Swapping side chains on a nanobody against a cyanobacterial protein

The target, a putative restriction endonuclease domain-containing protein from Cyanobacteriota: MACPWAAVAPACALATSLSGARPKTAMSNSSINQGRILRNLMRLMDVTCGHSLYEVLPRGVQMWLPEQERGVYPDLIVVAGAPLLHDGQADRVLNPCVLFEILSDPTPSYSPEAAALPERGGLFRQCRAIPYLQAYVFVHQTEARVEQFYRADAEHLWGMTAQTGLDSVVELAITNARLPMMDIYAQVDSSLLV

The starting nanobody (VHH): QVQLQESGGGLVQAGGSLRLSCAASGSTFRIFYMGWYRQAPGKEREQVAGINIGGYTKYADSVKGRFTISRDNDTVYLQMNSLKPEDTAVYYCAAVVFDFDNGGRLAAYWGQGTQVTVSS

Predicted structure:
Amino acid sequence: MACPWAAVAPACALATSLSGARPKTAMSNSSINQGRILRNLMRLMDVTCGHSLYEVLPRGVQMWLPEQERGVYPDLIVVAGAPLLHDGQADRVLNPCVLFEILSDPTPSYSPEAAALPERGGLFRQCRAIPYLQAYVFVHQTEARVEQFYRADAEHLWGMTAQTGLDSVVELAITNARLPMMDIYAQVDSSLLV
Amino acid sequence: QVQLQESGGGLVQAGGSLRLSCAASGSTFRIFYMGWYRQAPGKEREQVAGINIGGYTKYADSVKGRFTISRDNDTVYLQMNSLKPEDTAVYYCAAVVFDFDNGGRLAAYWGQGTQVTVSS
């Protein structure tokens, strides 16, 4: 069974709970940095593209994958306009335009090994089918590294950029949305960054 | 560049109707969202109605049942019925589009606004 909606964070598909991955709770120190990064991203997105044409939805809101008939929990969902809800499921969003995932595993997202990770390969491929989605952004916890996969045309052609180091800036595939790396990683424990 | 041109505003008595139009034109683009926003003097701009690429609509509670948003290709309409003095505001059209001529990125554009005045 592919990773279920809960397994973006807590659980893989109903058929298995131990697909060779350790539980996320076993990484408590990285969970603290994950929280700090999420806080920083919410602040940056509110300032950069919030309030009038985009809505920024924090962790806890579910994204619905209609072809797989399941929900998943990305770390942050950005919607152009208002959220569209699946069949009266008040927390099931159909129309993300940007998704953020704060990664537990340091494997680069473009590598073949990343395709086997529950939170990356299978889920990212499924999300490409969402017609509204323009960018899927992976934020590393163990180094100052951000990898953006972005839709390059209407035919699902996807490109990739990576930013490394606190001096760099992420330019999202949404115009005027610039995220300085030093702001993304503000107050993150520097002993855990390379 | 994408340009948004609003029309249809004006003065109307309470209980009357107006229809606003907004046409998008310019560069090569794909519309992801179009909506109407309004701003009364001394107040923050608020969303009135929106329509997404799939045709799904959303309305502010204050206009639900009275206003209808619709879309025909690159033009969005706002049919405003049973107008109240509280609806008096400048109405803005806004769109989020994938702009192929601007690096293939989502871009947000705003119209210049059209005044709607509802007299009692």

The site on the target combined strand residues Y54, A80, C97 and E171 with loop residues including L53, G81, A82, L84, Y132, Q134 and L172 through T175. It was largely nonpolar, with scattered polar and acidic groups.

All structures and shifts in binding here came from calculation, with nothing measured. Numbering is sequential along each chain and follows no antibody scheme. Each trial modified the best design so far, initially the starting nanobody, which could not be placed reliably on the target.

Trial 1. V96W and N102E, both in CDR3, reduced predicted binding and were dropped. Neither the start nor this bulkier, more acidic variant had a dependable pose, so contacts could not explain the loss.

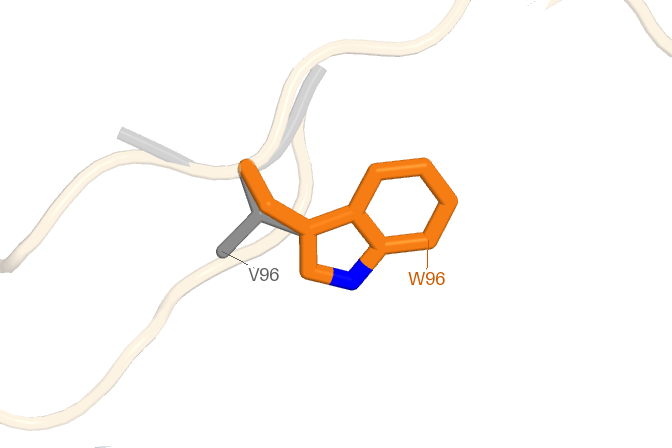
V96W, with no target residue near enough to draw; close-ups show old side chains in gray, new ones in orange and target residues in blue. Here and below, any dashes link polar atoms that lie close in one sampled model; the description keeps to bonds found in a majority of the models.

Trial 2. With I53V in CDR2 and R105K in CDR3, computed binding went up, and both swaps were kept. A credible pose emerged, with V53 against target Y132 and K105 against target A173. Each swap preserved its chemistry in a smaller side chain, which may have eased the fit, but neither was tested alone.

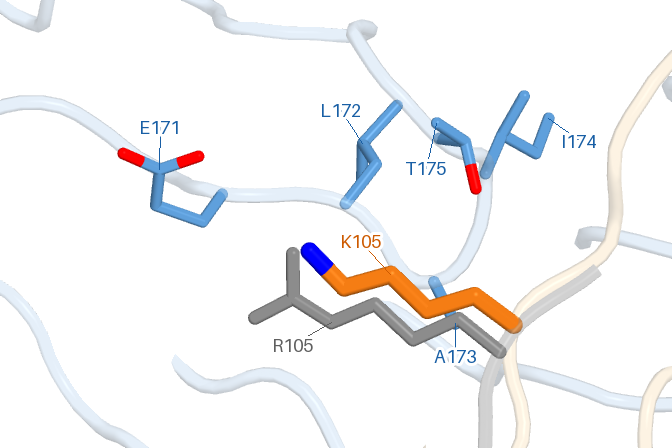
R105K beside target residues E171 through T175.

Trial 3. The CDR3 swaps F98I and A107G came out ahead in the prediction and were carried forward. I98 lay against target Q134 as the phenylalanine had, and position 107 still only grazed target Y54 and T175. Elsewhere, binder N52 gained a hydrogen bond to the backbone of target A82, so the benefit may have been indirect.

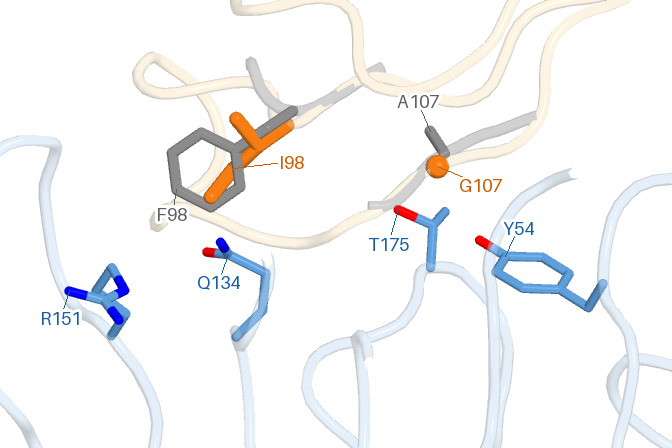
F98I and A107G with target Y54, Q134, R151 and T175.

Trial 4. Y56S and K58S in CDR2 improved predicted binding and joined the best design so far. S56 kept the tyrosine's contact with target L84, while S58 only brushed target A82, where the lysine had packed. Binder F32 gained target A80 and C97, and binder N102 formed a hydrogen bond to target T175. In exchange, the N52 hydrogen bond disappeared, and binder Y33 and F100 left target A80 and D153, respectively. A slimmer CDR2 perhaps let the other loops settle differently.

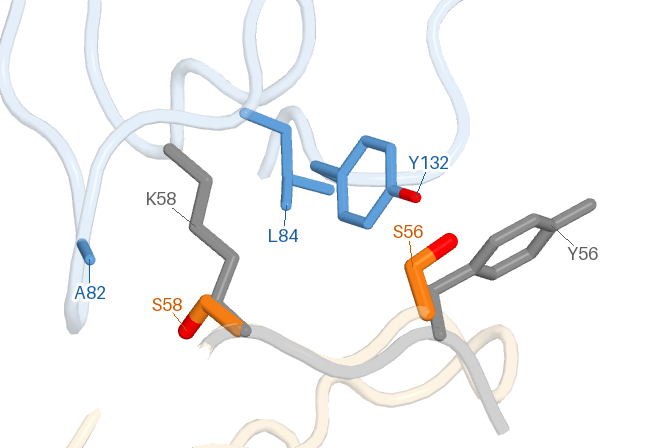
Y56S and K58S with target A82, L84 and Y132.

Trial 5. F32L and Y33A in CDR1 were strongly disfavored by the calculation and discarded. F32 had nestled among target A80, C97, Y132 and Q134, and Y33 had covered target G81. Without the two rings, no reliable pose remained, suggesting that one or both supplied a broad surface the interface needed.

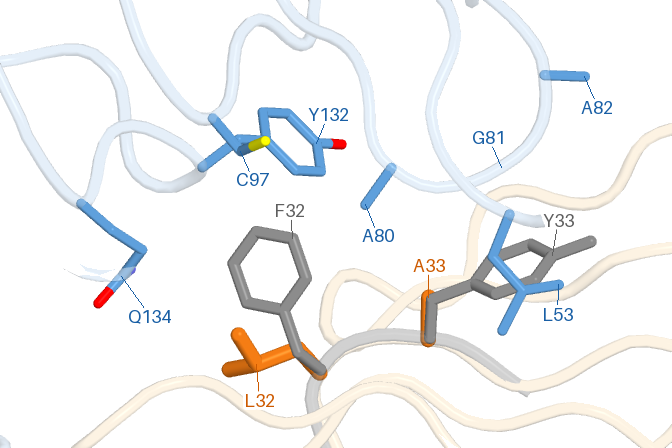
F32L and Y33A overlaid on the earlier pose, with target residues including A80, G81, C97, Y132 and Q134.

Trial 6. After T57M in CDR2 and L106T in CDR3, computed binding fell sharply, and neither was kept. T57 had no consistent partner, but L106 had packed against target Y54, C97, Q134 and I174 while its backbone hydrogen-bonded to target A173 and T175. The variant could not be placed with confidence. Shorter, polar threonine probably filled that space poorly, though M57 may have contributed.

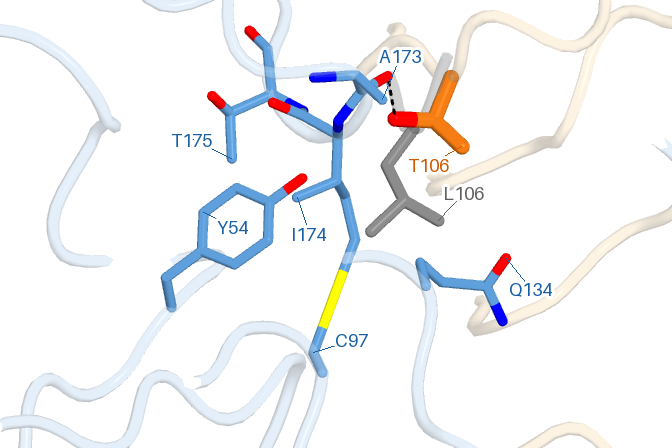
L106T among target Y54, C97, Q134 and A173 through T175.

Trial 7. The lone CDR1 swap T28S was predicted to be advantageous and was retained. Neither side chain touched the target steadily, and binder I98 lost its packing against target Q134. The contacts did not explain why removing a methyl group helped.

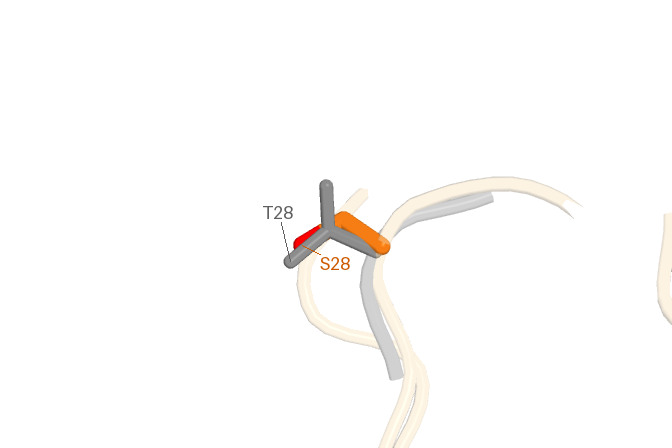
T28S, with no target residue close enough to show.

Trial 8. A94Y and K105Y in CDR3 came out far behind in the prediction and were set aside. A94 had sat against target L53, while K105 had formed a salt bridge with target E171 and lain along A173 and I174. The variant had no trustworthy pose. Crowding at 94, the missing charge at 105, or both could have been responsible.

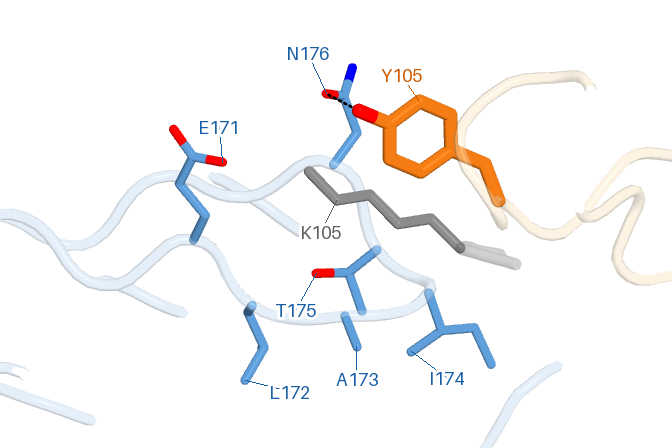
K105Y beside target residues E171 through N176.

Trial 9. Pairing Y33F in CDR1 with L106S in CDR3 greatly reduced predicted binding, so the best design so far stood. Y33, over target G81, lost only its hydroxyl, whereas L106 lost most of the side chain that had met target C97, Q134 and I174. The pose became uncertain. As in trial 6, a small polar residue at 106 was the likelier cause, but it was not isolated.

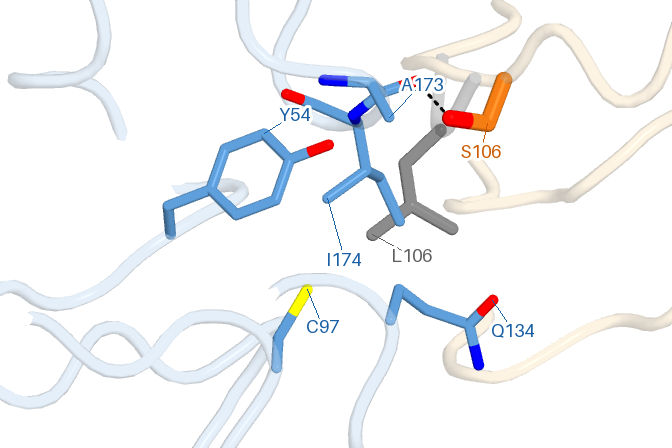
L106S with target Y54, C97, Q134, A173 and I174.

Trial 10. F32L and Y33A, repeated on the design now carrying S28, again sent computed binding far down and were rejected. The rings' contacts with target A80, G81, C97, Y132 and Q134 gave way to an unresolved pose, just as before.

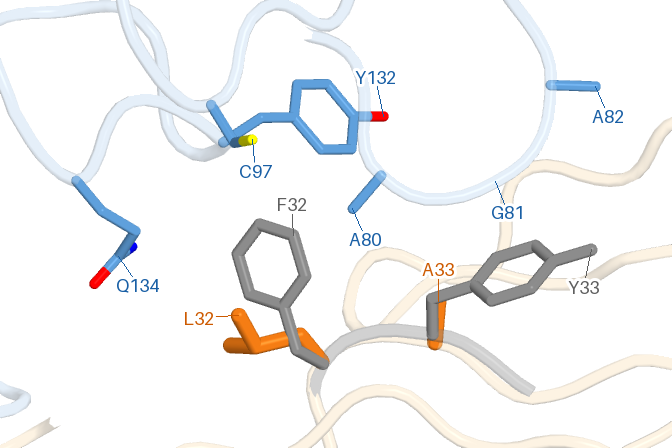
F32L and Y33A overlaid on the earlier pose, near target A80 through A82, C97, Y132 and Q134.

Trial 11. V53I, a return to the original CDR2 residue, and K105I in CDR3 were predicted to be highly damaging and were not adopted. V53 had touched target Y132 and K105 had paired with target E171, but the variant found no convincing placement. Isoleucine could mimic lysine's greasy stem but not its charge, and the extra carbon at 53 may also have hurt.

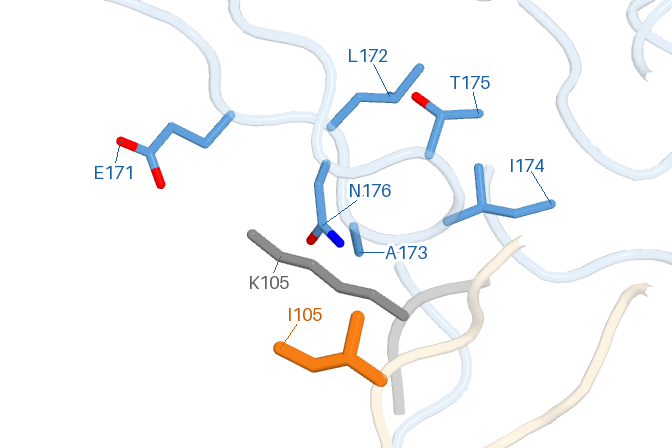
K105I beside target residues E171 through N176.

Trial 12. The calculation heavily disfavored A94V with Y109T, both in CDR3, and they were dropped. V94 still met target L53, while T109 lost the tyrosine's faint contact with it. The pose shifted, separating binder F32 from target C97 and Q134 and breaking the hydrogen bond from binder N102 to target T175. Modest changes around L53 seemed to travel across the interface.

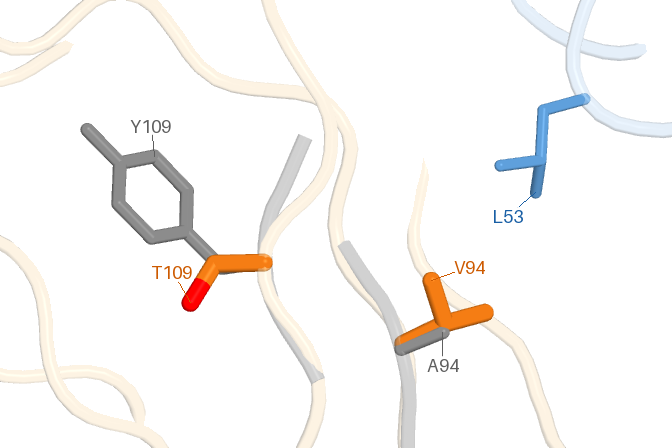
A94V and Y109T with target L53.

Trial 13. Y33E in CDR1 and V96L in CDR3 finished far behind in the prediction and went no further. Y33 had rested on target G81, and V96 on target L53, Y54 and A80. The nanobody adopted a different pose, with E33 and L96 only skimming target Y150 and G159, respectively. The original nonpolar patch may have suited neither a charge nor a longer side chain.

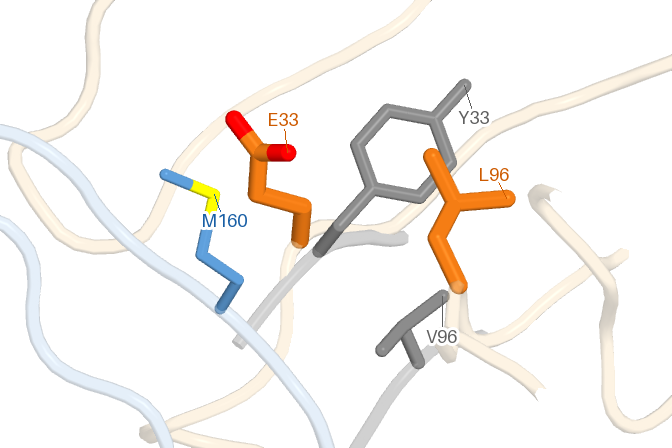
Y33E and V96L with target M160, the old binder overlaid on the new pose.

Trial 14. S58K and K105R restored two starting residues; predicted binding dropped steeply, and both swaps were discarded. K58 traded serine's light contacts with target A82 and L84 for a salt bridge to target E55. R105 stayed on target A173 and hydrogen-bonded to the L172 backbone, but lacked lysine's E171 bridge and I174 packing. Binder Y37 gained a hydrogen bond to the backbone of target S52, while binder F32 left target A80 and C97, and binder N52 left target Y132. The new polar contacts apparently could not repay those losses.

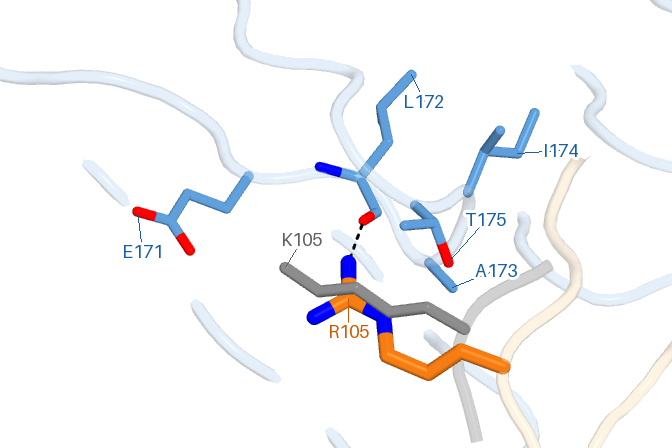
K105R beside target residues E171 through T175.

Trial 15. Y33L alone lowered computed binding by a wide margin and was rejected. Replacing the CDR1 tyrosine over target G81 was enough to lose a reliable pose. Glycine leaves its backbone exposed, and a flat ring probably covered it better than branched leucine could. The hydroxyl might have mattered too, since phenylalanine appeared only in a losing pair.

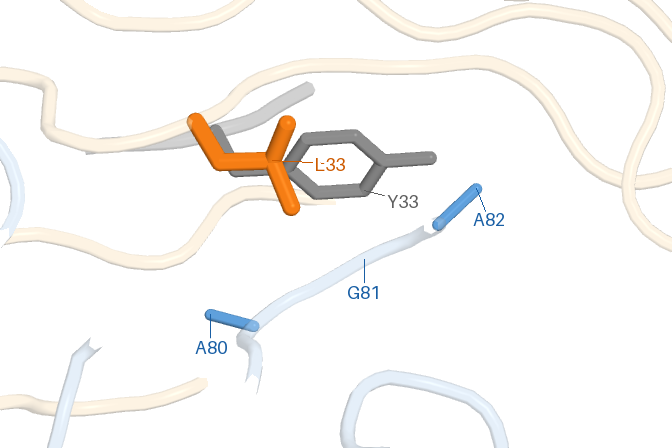
Y33L with target A80, G81 and A82.

Trial 16. R30Q in CDR1 and K105E in CDR3 were predicted to be severely damaging and were left out. R30 had only brushed target A154, whereas K105 had bridged to target E171. No dependable pose survived. Repulsion between the two glutamates was a plausible cause, though R30Q could not be excluded.

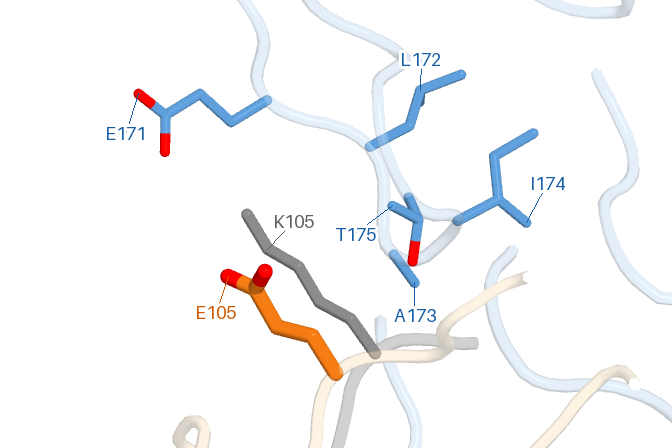
K105E beside target residues E171 through T175.

The best design overall came from trial 7 and carried T28S, I53V, Y56S, K58S, F98I, R105K and A107G. Its predicted binding was far better than the start's, and its interface was modelled with confidence.

Its sequence: QVQLQESGGGLVQAGGSLRLSCAASGSSFRIFYMGWYRQAPGKEREQVAGINVGGSTSYADSVKGRFTISRDNDTVYLQMNSLKPEDTAVYYCAAVVIDFDNGGKLGAYWGQGTQVTVSS

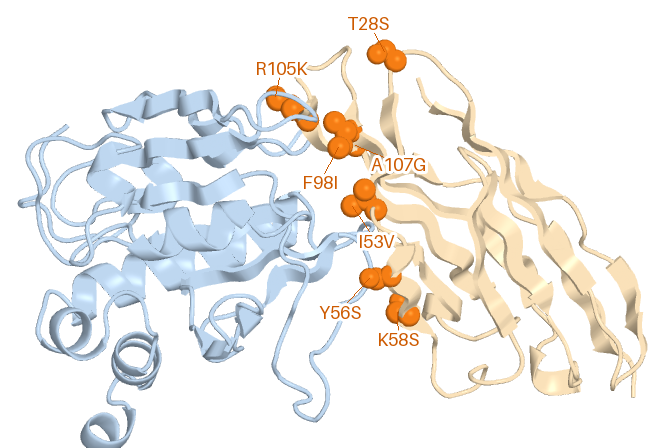
The final complex, with the target pale blue, the binder pale orange and side chains that differ from the start as orange spheres.

The predictions favored a mostly nonpolar interface with a few well-placed polar links. In CDR1 they preferred aromatic rings: F32 among target A80, C97, Y132 and Q134, and Y33 over target G81. In CDR3 they preferred lysine at 105 to reach target E171, and leucine at 106, packed against the target while its backbone bonded to target A173 and T175. Of these preferences, only Y33 was isolated by a single swap.

Around them, compact A94 and V96 joined binder Y37, A108 and W110 against target L53, and binder N102 hydrogen-bonded to target T175. Smaller CDR2 residues, V53, S56 and S58, were favored near target Y132, L84 and A82. The calculation disfavored designs that removed the CDR1 rings, made 106 small and polar, enlarged 94 or 96, or replaced K105, even with arginine.